Q: What is the target, and where does the binder sit on it?

A: It is a helix-hairpin-helix domain-containing protein from Prolixibacteraceae, possibly just one domain of it. The binder, a nanobody, covers the target's N-terminal stretch, several helical segments and a short connecting loop.

Q: Here are the starting sequences, each numbered sequentially, with no antibody numbering scheme.

Target: MEAKGDDLTKLTGVGPKLAEILVEGGFTSYAEIAAASAEAIQKVLESAGSRYASKDPAPWIEEAKGLA

Nanobody: QVQLVESGGGSVQAGGSLRLSCAASGVISSINNYGWFRQAPGKQREFVAAINVKTGISYYADSVKGRFTITRDNAKNTMYLQMDSLKPEDTAVYYCNARVLLSGTRVADYWGQGTQVTVSS

What holds the two together?

A: The structures and all effects on binding come from computation, and none is measured. In the model, binder Asn32 in CDR1 and Asn52 in CDR2 hydrogen-bond to the backbone of target Glu24. In CDR3, Arg99 forms a salt bridge with target Glu32, Leu101 rests on target Glu24, and Val107 and Asp109 pair their backbones with the target's N-terminal strand. Each step mutates the baseline, the best nanobody so far, and is compared with it.

Q: What does Tyr59→Trp do in CDR2?

A: It ranks about the same. Tyrosine lies against target Gly25 and Ala40, and the larger indole also reaches Gly26 and Phe27. Covering more surface brings no clear benefit, so the mutation is not kept.

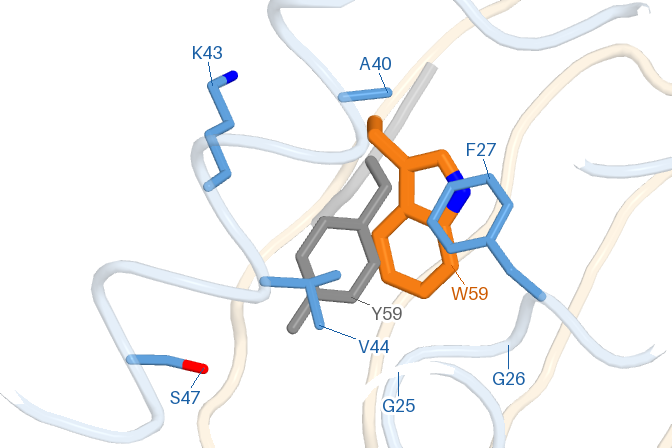
Tyr59→Trp, with the old side chain gray, the new one orange and target residues, including Gly25, Phe27 and Ala40, blue. Here and below, any dashes link polar atoms that lie close in one sampled model; the description keeps to bonds found in a majority of the models.

Q: And Asn52→Ser, in the same loop?

A: Predicted affinity is essentially unchanged. The shorter serine loses the hydrogen bond to the backbone of target Glu24 and finds no stable replacement, which suggests that this bond is dispensable.

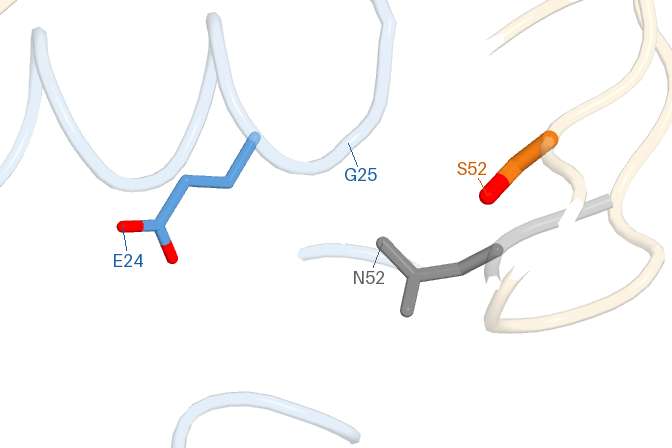
Asn52→Ser beside target Glu24 and Gly25.

Q: How does Leu101→Asn fare in CDR3?

A: It ranks worse. Leucine rests against target Glu24, whereas the asparagine variant cannot be placed reliably on the target. A polar amide is probably a poor substitute for leucine's nonpolar surface.

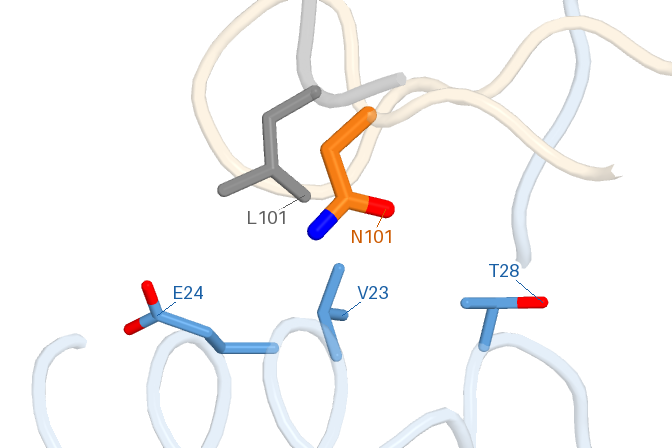
Leu101→Asn with target Val23, Glu24 and Thr28.

Q: What about Asn33→Thr in CDR1?

A: The ranking holds level. Asparagine only grazes the target from Val23 to Gly26, while threonine settles against Gly26, apparently too small a gain to matter.

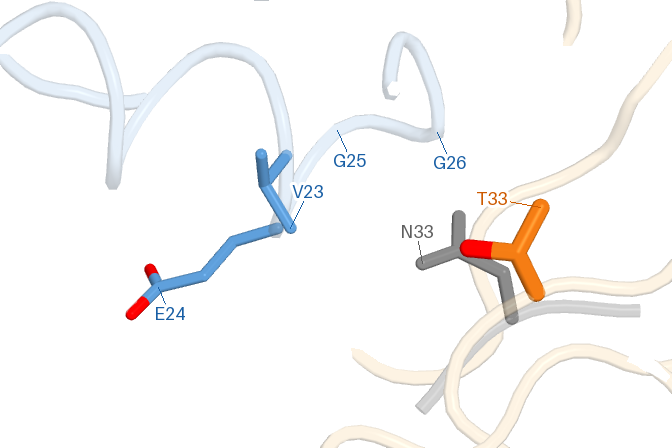
Asn33→Thr next to target Val23 through Gly26.

Q: What happens with Tyr59→Leu?

A: Predicted affinity stays about where it was. Leucine touches target Phe27 in place of Gly25 and Ala40, and the salt bridge from binder Lys65 to target Glu39 disappears. An aromatic ring seems unnecessary here.

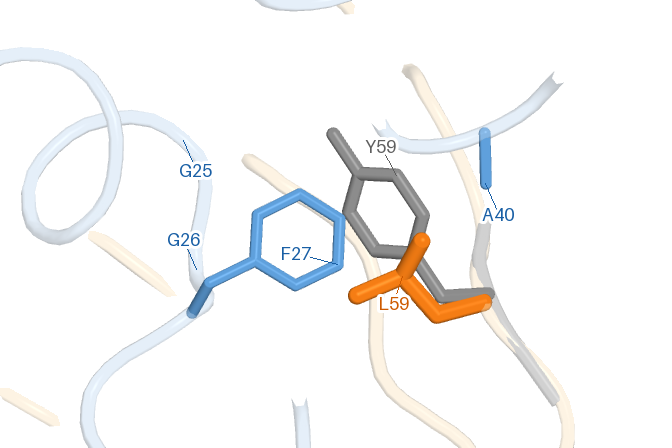
Tyr59→Leu near target Gly25, Phe27 and Ala40, with the old binder overlaid on the new pose.

Q: And the charge reversal Arg106→Asp in CDR3?

A: It ranks alongside the baseline. Arginine only brushes target Ala3 and Lys4, and aspartate makes no lasting contact, so this side chain probably contributes little in the current arrangement.

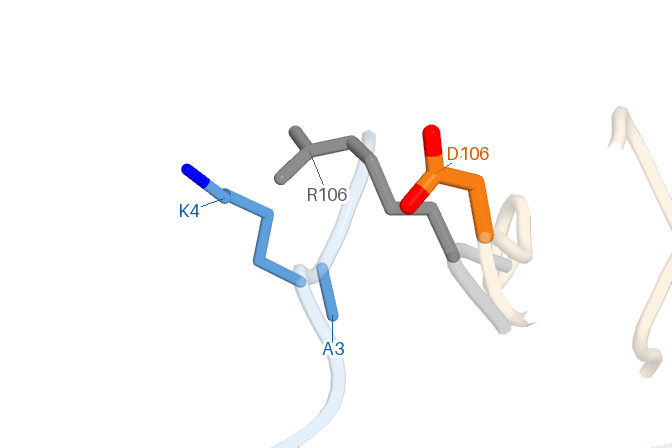
Arg106→Asp with target Ala3 and Lys4.

Q: What comes of Ser58→Thr in CDR2?

A: There is no real change in rank. Both small hydroxyl residues merely skim target Lys43. A hydrogen bond appears between binder Trp111 and target Glu2, without evident benefit.

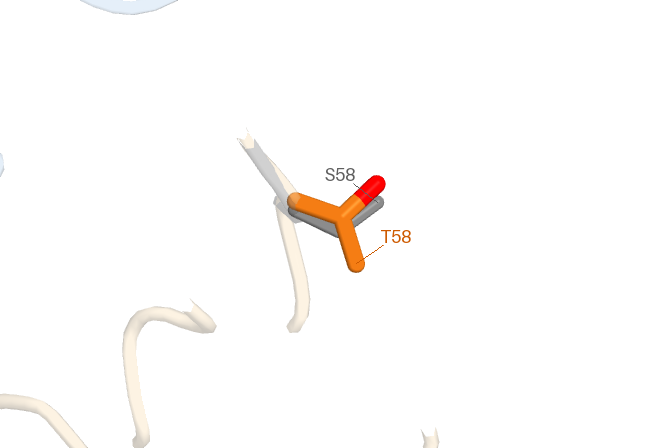
Ser58→Thr, with no target residue near enough to be drawn.

Q: How about Thr105→Gly in CDR3?

A: Predicted affinity is lower. Threonine sits against Ala19, Glu20 and Val23 on a target helix, and with glycine the model finds no dependable binding arrangement. Losing the side chain, loosening the loop, or both could be responsible.

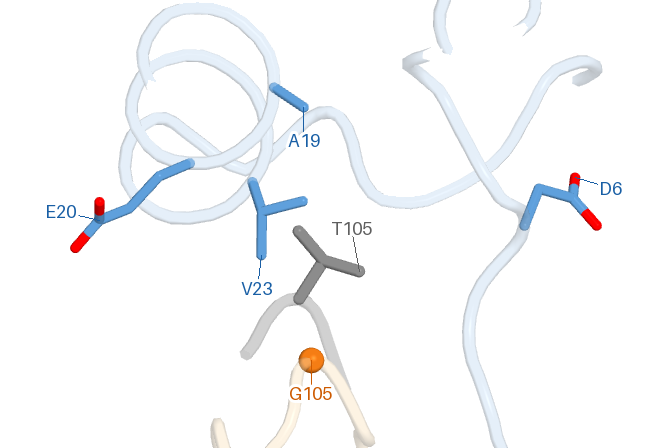
Thr105→Gly with target Asp6, Ala19, Glu20 and Val23.

Q: Where does Tyr59→His land?

A: It roughly ties with the baseline, which is still the starting nanobody. Histidine keeps the contact with target Ala40 and exchanges Gly25 for Phe27. This patch appears to accept quite different medium or large side chains.

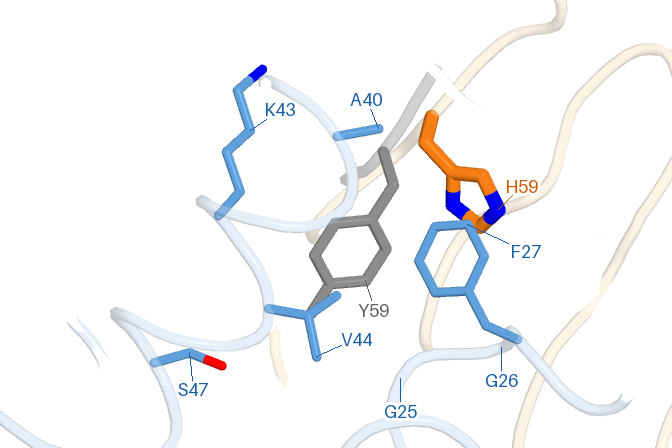
Tyr59→His among target residues including Gly25, Phe27 and Ala40.

Q: What does Thr55→Tyr do in CDR2?

A: It ranks better and becomes the baseline. Threonine has no stable contact, but tyrosine hydrogen-bonds to target Glu24 and lies against Glu24, Gly25, Val44, Ser47 and Ala48. Its ring plausibly helps by spanning two helical segments that threonine cannot reach, while still offering a polar group. Nearby, binder Ile57 gains contact with target Val44.

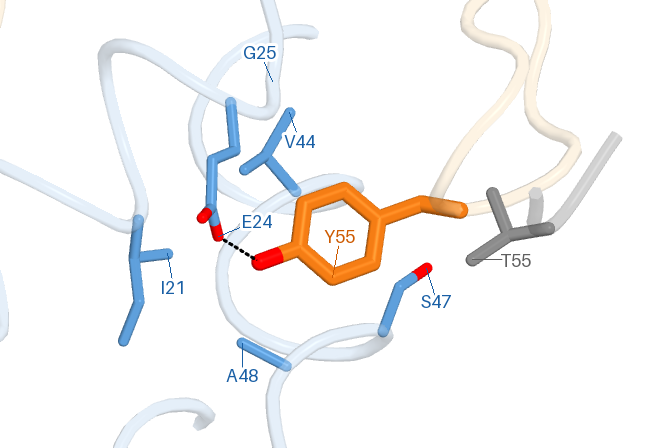
Thr55→Tyr with target Ile21, Glu24, Gly25, Val44, Ser47 and Ala48.

Q: With Tyr55 carried forward, what about Asn52→Ile?

A: Predicted affinity hardly moves, so asparagine stays. Isoleucine keeps the contact with target Gly25 but gives up the bond to the Glu24 backbone. Binder Lys54 gains a salt bridge to target Glu24 while binder Tyr55 loses some packing, changes that may cancel out.

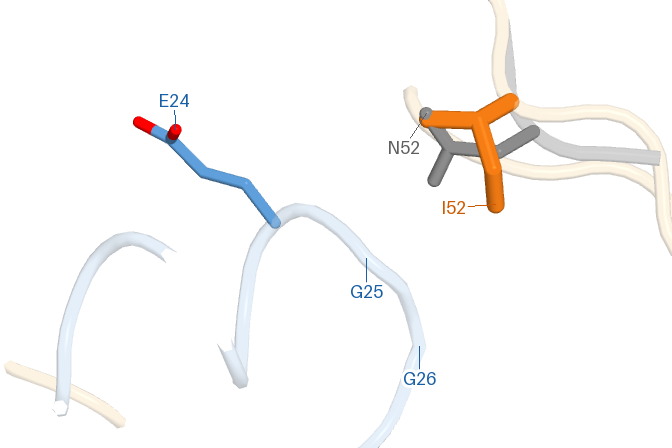
Asn52→Ile beside target Glu24, Gly25 and Gly26.

Q: And Asp109→Trp in CDR3?

A: That ranks worse. Aspartate forms a salt bridge with target Lys4, though it also sits near the like charges of Glu2 and Glu32. Tryptophan leans on those same residues and retains the backbone bond to Glu2. The cost may come from the missing salt bridge, or from binder Tyr55 losing its packing against target Glu24 and Ala48.

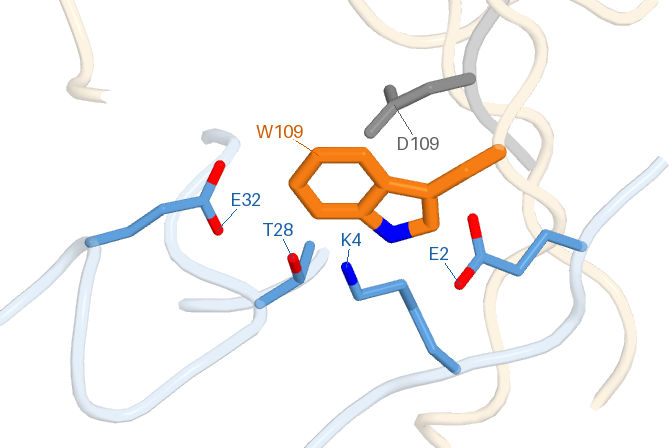
Asp109→Trp with target Glu2, Lys4, Thr28 and Glu32.

Q: How does Asn52→Arg compare?

A: Predicted affinity is far lower. Asparagine fits against target Glu24 and Gly25, but arginine yields no trustworthy model of the complex. Since serine and isoleucine are tolerated, trouble accommodating a long, charged side chain is a likelier cause than the lost hydrogen bond.

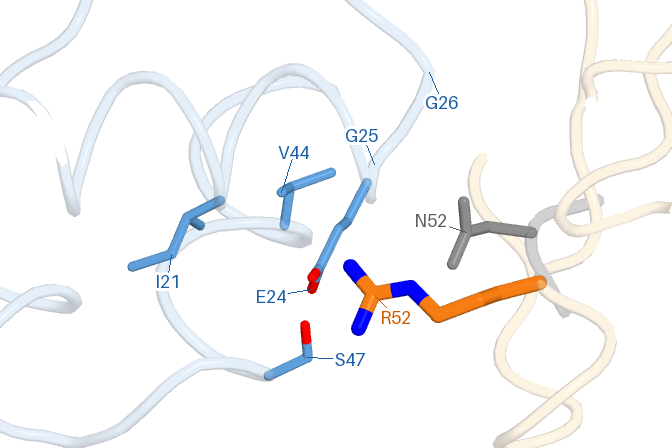
Asn52→Arg among target residues including Glu24, Gly25 and Val44.

Q: What follows from Leu102→Ala in CDR3?

A: The two designs rank about equally. Either residue makes only glancing contact with target Ala3, so trimming the side chain seems to remove little.

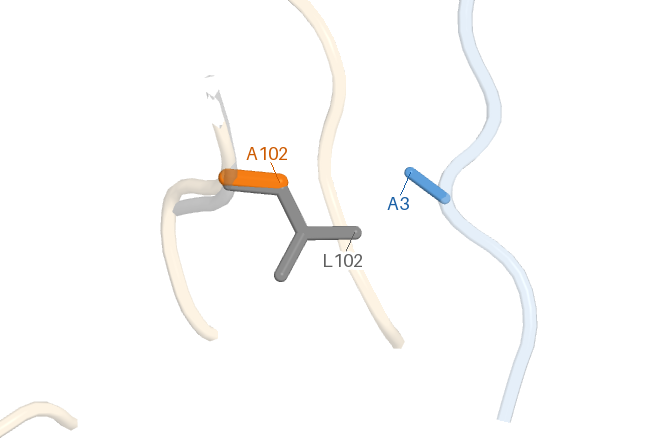
Leu102→Ala near target Ala3.

Q: What about the combined step Asn52→Ile/Gly104→Asn/Asp109→Asn, across CDR2 and CDR3?

A: Predicted affinity is higher, and all three mutations enter the baseline. Ile52 again keeps target Gly25 and drops the bond to the Glu24 backbone. Asn104 reaches target Glu20, where glycine had no steady partner. Asn109 loses aspartate's salt bridge to target Lys4 and backbone bond to Glu2, but also removes a negative charge near Glu2 and Glu32. Elsewhere, binder Lys54 pairs with the charge of target Glu24, and binder Asn33 replaces Asn32 in bonding to that residue's backbone.

Added packing and reduced repulsion are both plausible reasons. Ile52 alone was neutral and the other two are never tried separately, so no single mutation can take the credit.

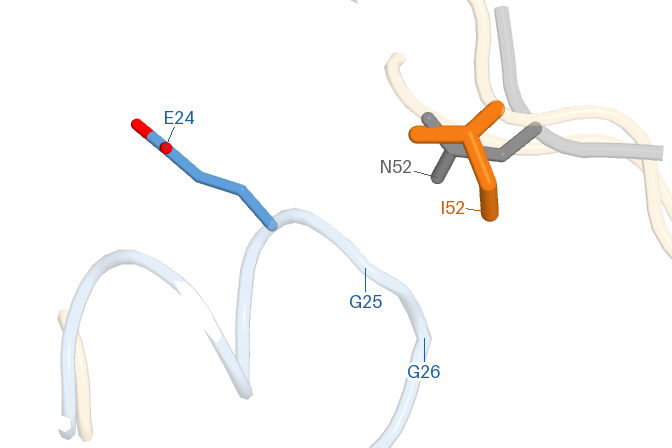
Asn52→Ile with target Glu24, Gly25 and Gly26.

Q: On that baseline, what does Leu101→Gly do?

A: It ranks far worse. Leucine now covers target Val23 and Glu24, and without it the complex has no reliable predicted arrangement. Together with the asparagine result, this suggests that the position needs nonpolar bulk.

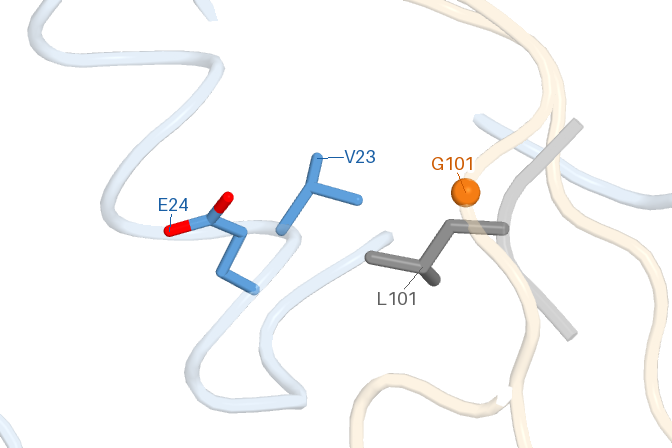
Leu101→Gly beside target Val23 and Glu24.

Q: And Asn33→Asp?

A: This ranks better and is carried forward. Asparagine hydrogen-bonds to the backbone of target Glu24, whereas aspartate only skims Gly26. However, binder Asn32 recovers that backbone bond, and both it and binder Tyr55 now press against target Glu24. Other contacts vanish, including the salt bridge from binder Lys65 to target Glu39. Aspartate's own contacts do not explain the gain, which may come from the repositioning of its neighbours.

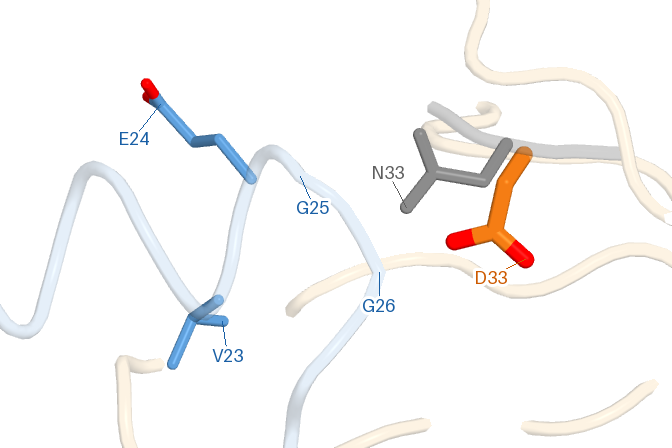
Asn33→Asp next to target Val23 through Gly26.

Q: How does Arg99→His/Thr105→Arg/Arg106→Asn fare in CDR3?

A: Predicted affinity is much lower. Arg99 hydrogen-bonds to target Thr28 and the Gly26 backbone and forms a salt bridge with Glu32; histidine keeps none of this. Arg106 by now has a salt bridge to target Glu2, which asparagine loses. Thr105 has shifted to target Gly5 and Asp7, and arginine there adds contacts along Gly5 and Asp6 but brings its positive charge close to Lys4. Losing the Arg99 network is a plausible cause, though the three effects cannot be separated.

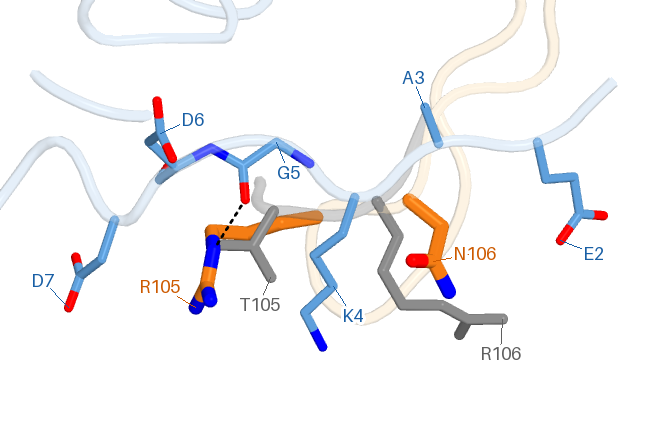
Thr105→Arg/Arg106→Asn along target Glu2 through Asp7.

Q: What does Ala108→Pro do in the same loop?

A: It ranks worse. Alanine lightly touches target Met1 and Glu2, and proline adds only a faint contact with Ala3. Elsewhere, binder Leu102, Asn104 and Thr105 lose their packing against target Glu2, Glu20 and Asp7 respectively, though Asn104 and Thr105 find other partners. Proline's constrained backbone may bend the loop unfavorably.

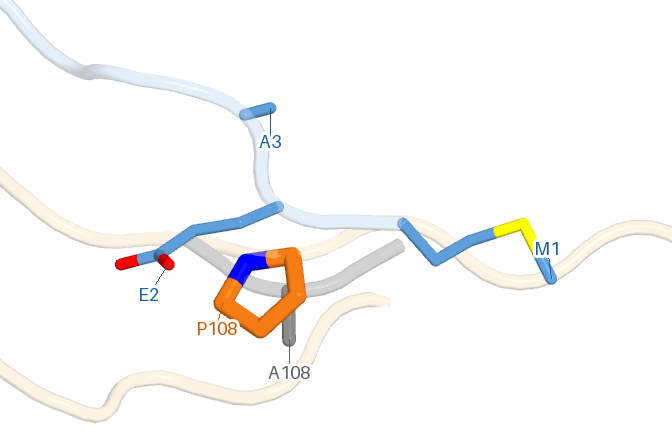
Ala108→Pro with target Met1, Glu2 and Ala3.

Q: Which design ranks best overall?

A: The one carrying Asn33→Asp/Asn52→Ile/Thr55→Tyr/Gly104→Asn/Asp109→Asn. It ranks far better than the start, and its interface is predicted with confidence.

Its sequence is: QVQLVESGGGSVQAGGSLRLSCAASGVISSINDYGWFRQAPGKQREFVAAIIVKYGISYYADSVKGRFTITRDNAKNTMYLQMDSLKPEDTAVYYCNARVLLSNTRVANYWGQGTQVTVSS

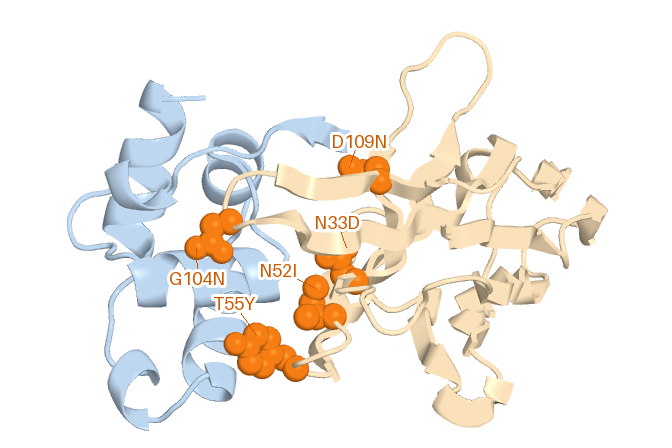
The whole final complex, with the target pale blue, the binder pale orange and the side chains that differ from the start as orange spheres.

Q: So what does this target want from a binder?

A: The predictions favor surrounding target Glu24 and Gly25. Binder Tyr55 supplies a large ring with a polar tip that also reaches target Val44, Ser47 and Ala48, and binder Leu101 supplies nonpolar bulk. Binder Asn32 adds a hydrogen bond and Lys54 a complementary charge, though neither is tested by mutation. Aspartate is favored at binder position 33, perhaps indirectly.

In CDR3, the favored design sets Arg99 and Arg106 against target Glu32 and Glu2, while the backbones of binder Thr105, Val107 and Asn109 pair with target Gly5, Ala3 and Met1. Binder Ile52, Asn104 and Asn109 are favored as a group, and positions 58, 59 and 102 tolerate the substitutions tried.

On the binder, the predictions argue against arginine at 52, glycine or asparagine at 101, glycine at 105, proline at 108, tryptophan at 109, and the combined replacement of Arg99, Thr105 and Arg106. Extra bulk alone is not enough: its clearest predicted benefit comes at position 55, where a short side chain leaves nearby target surface unused.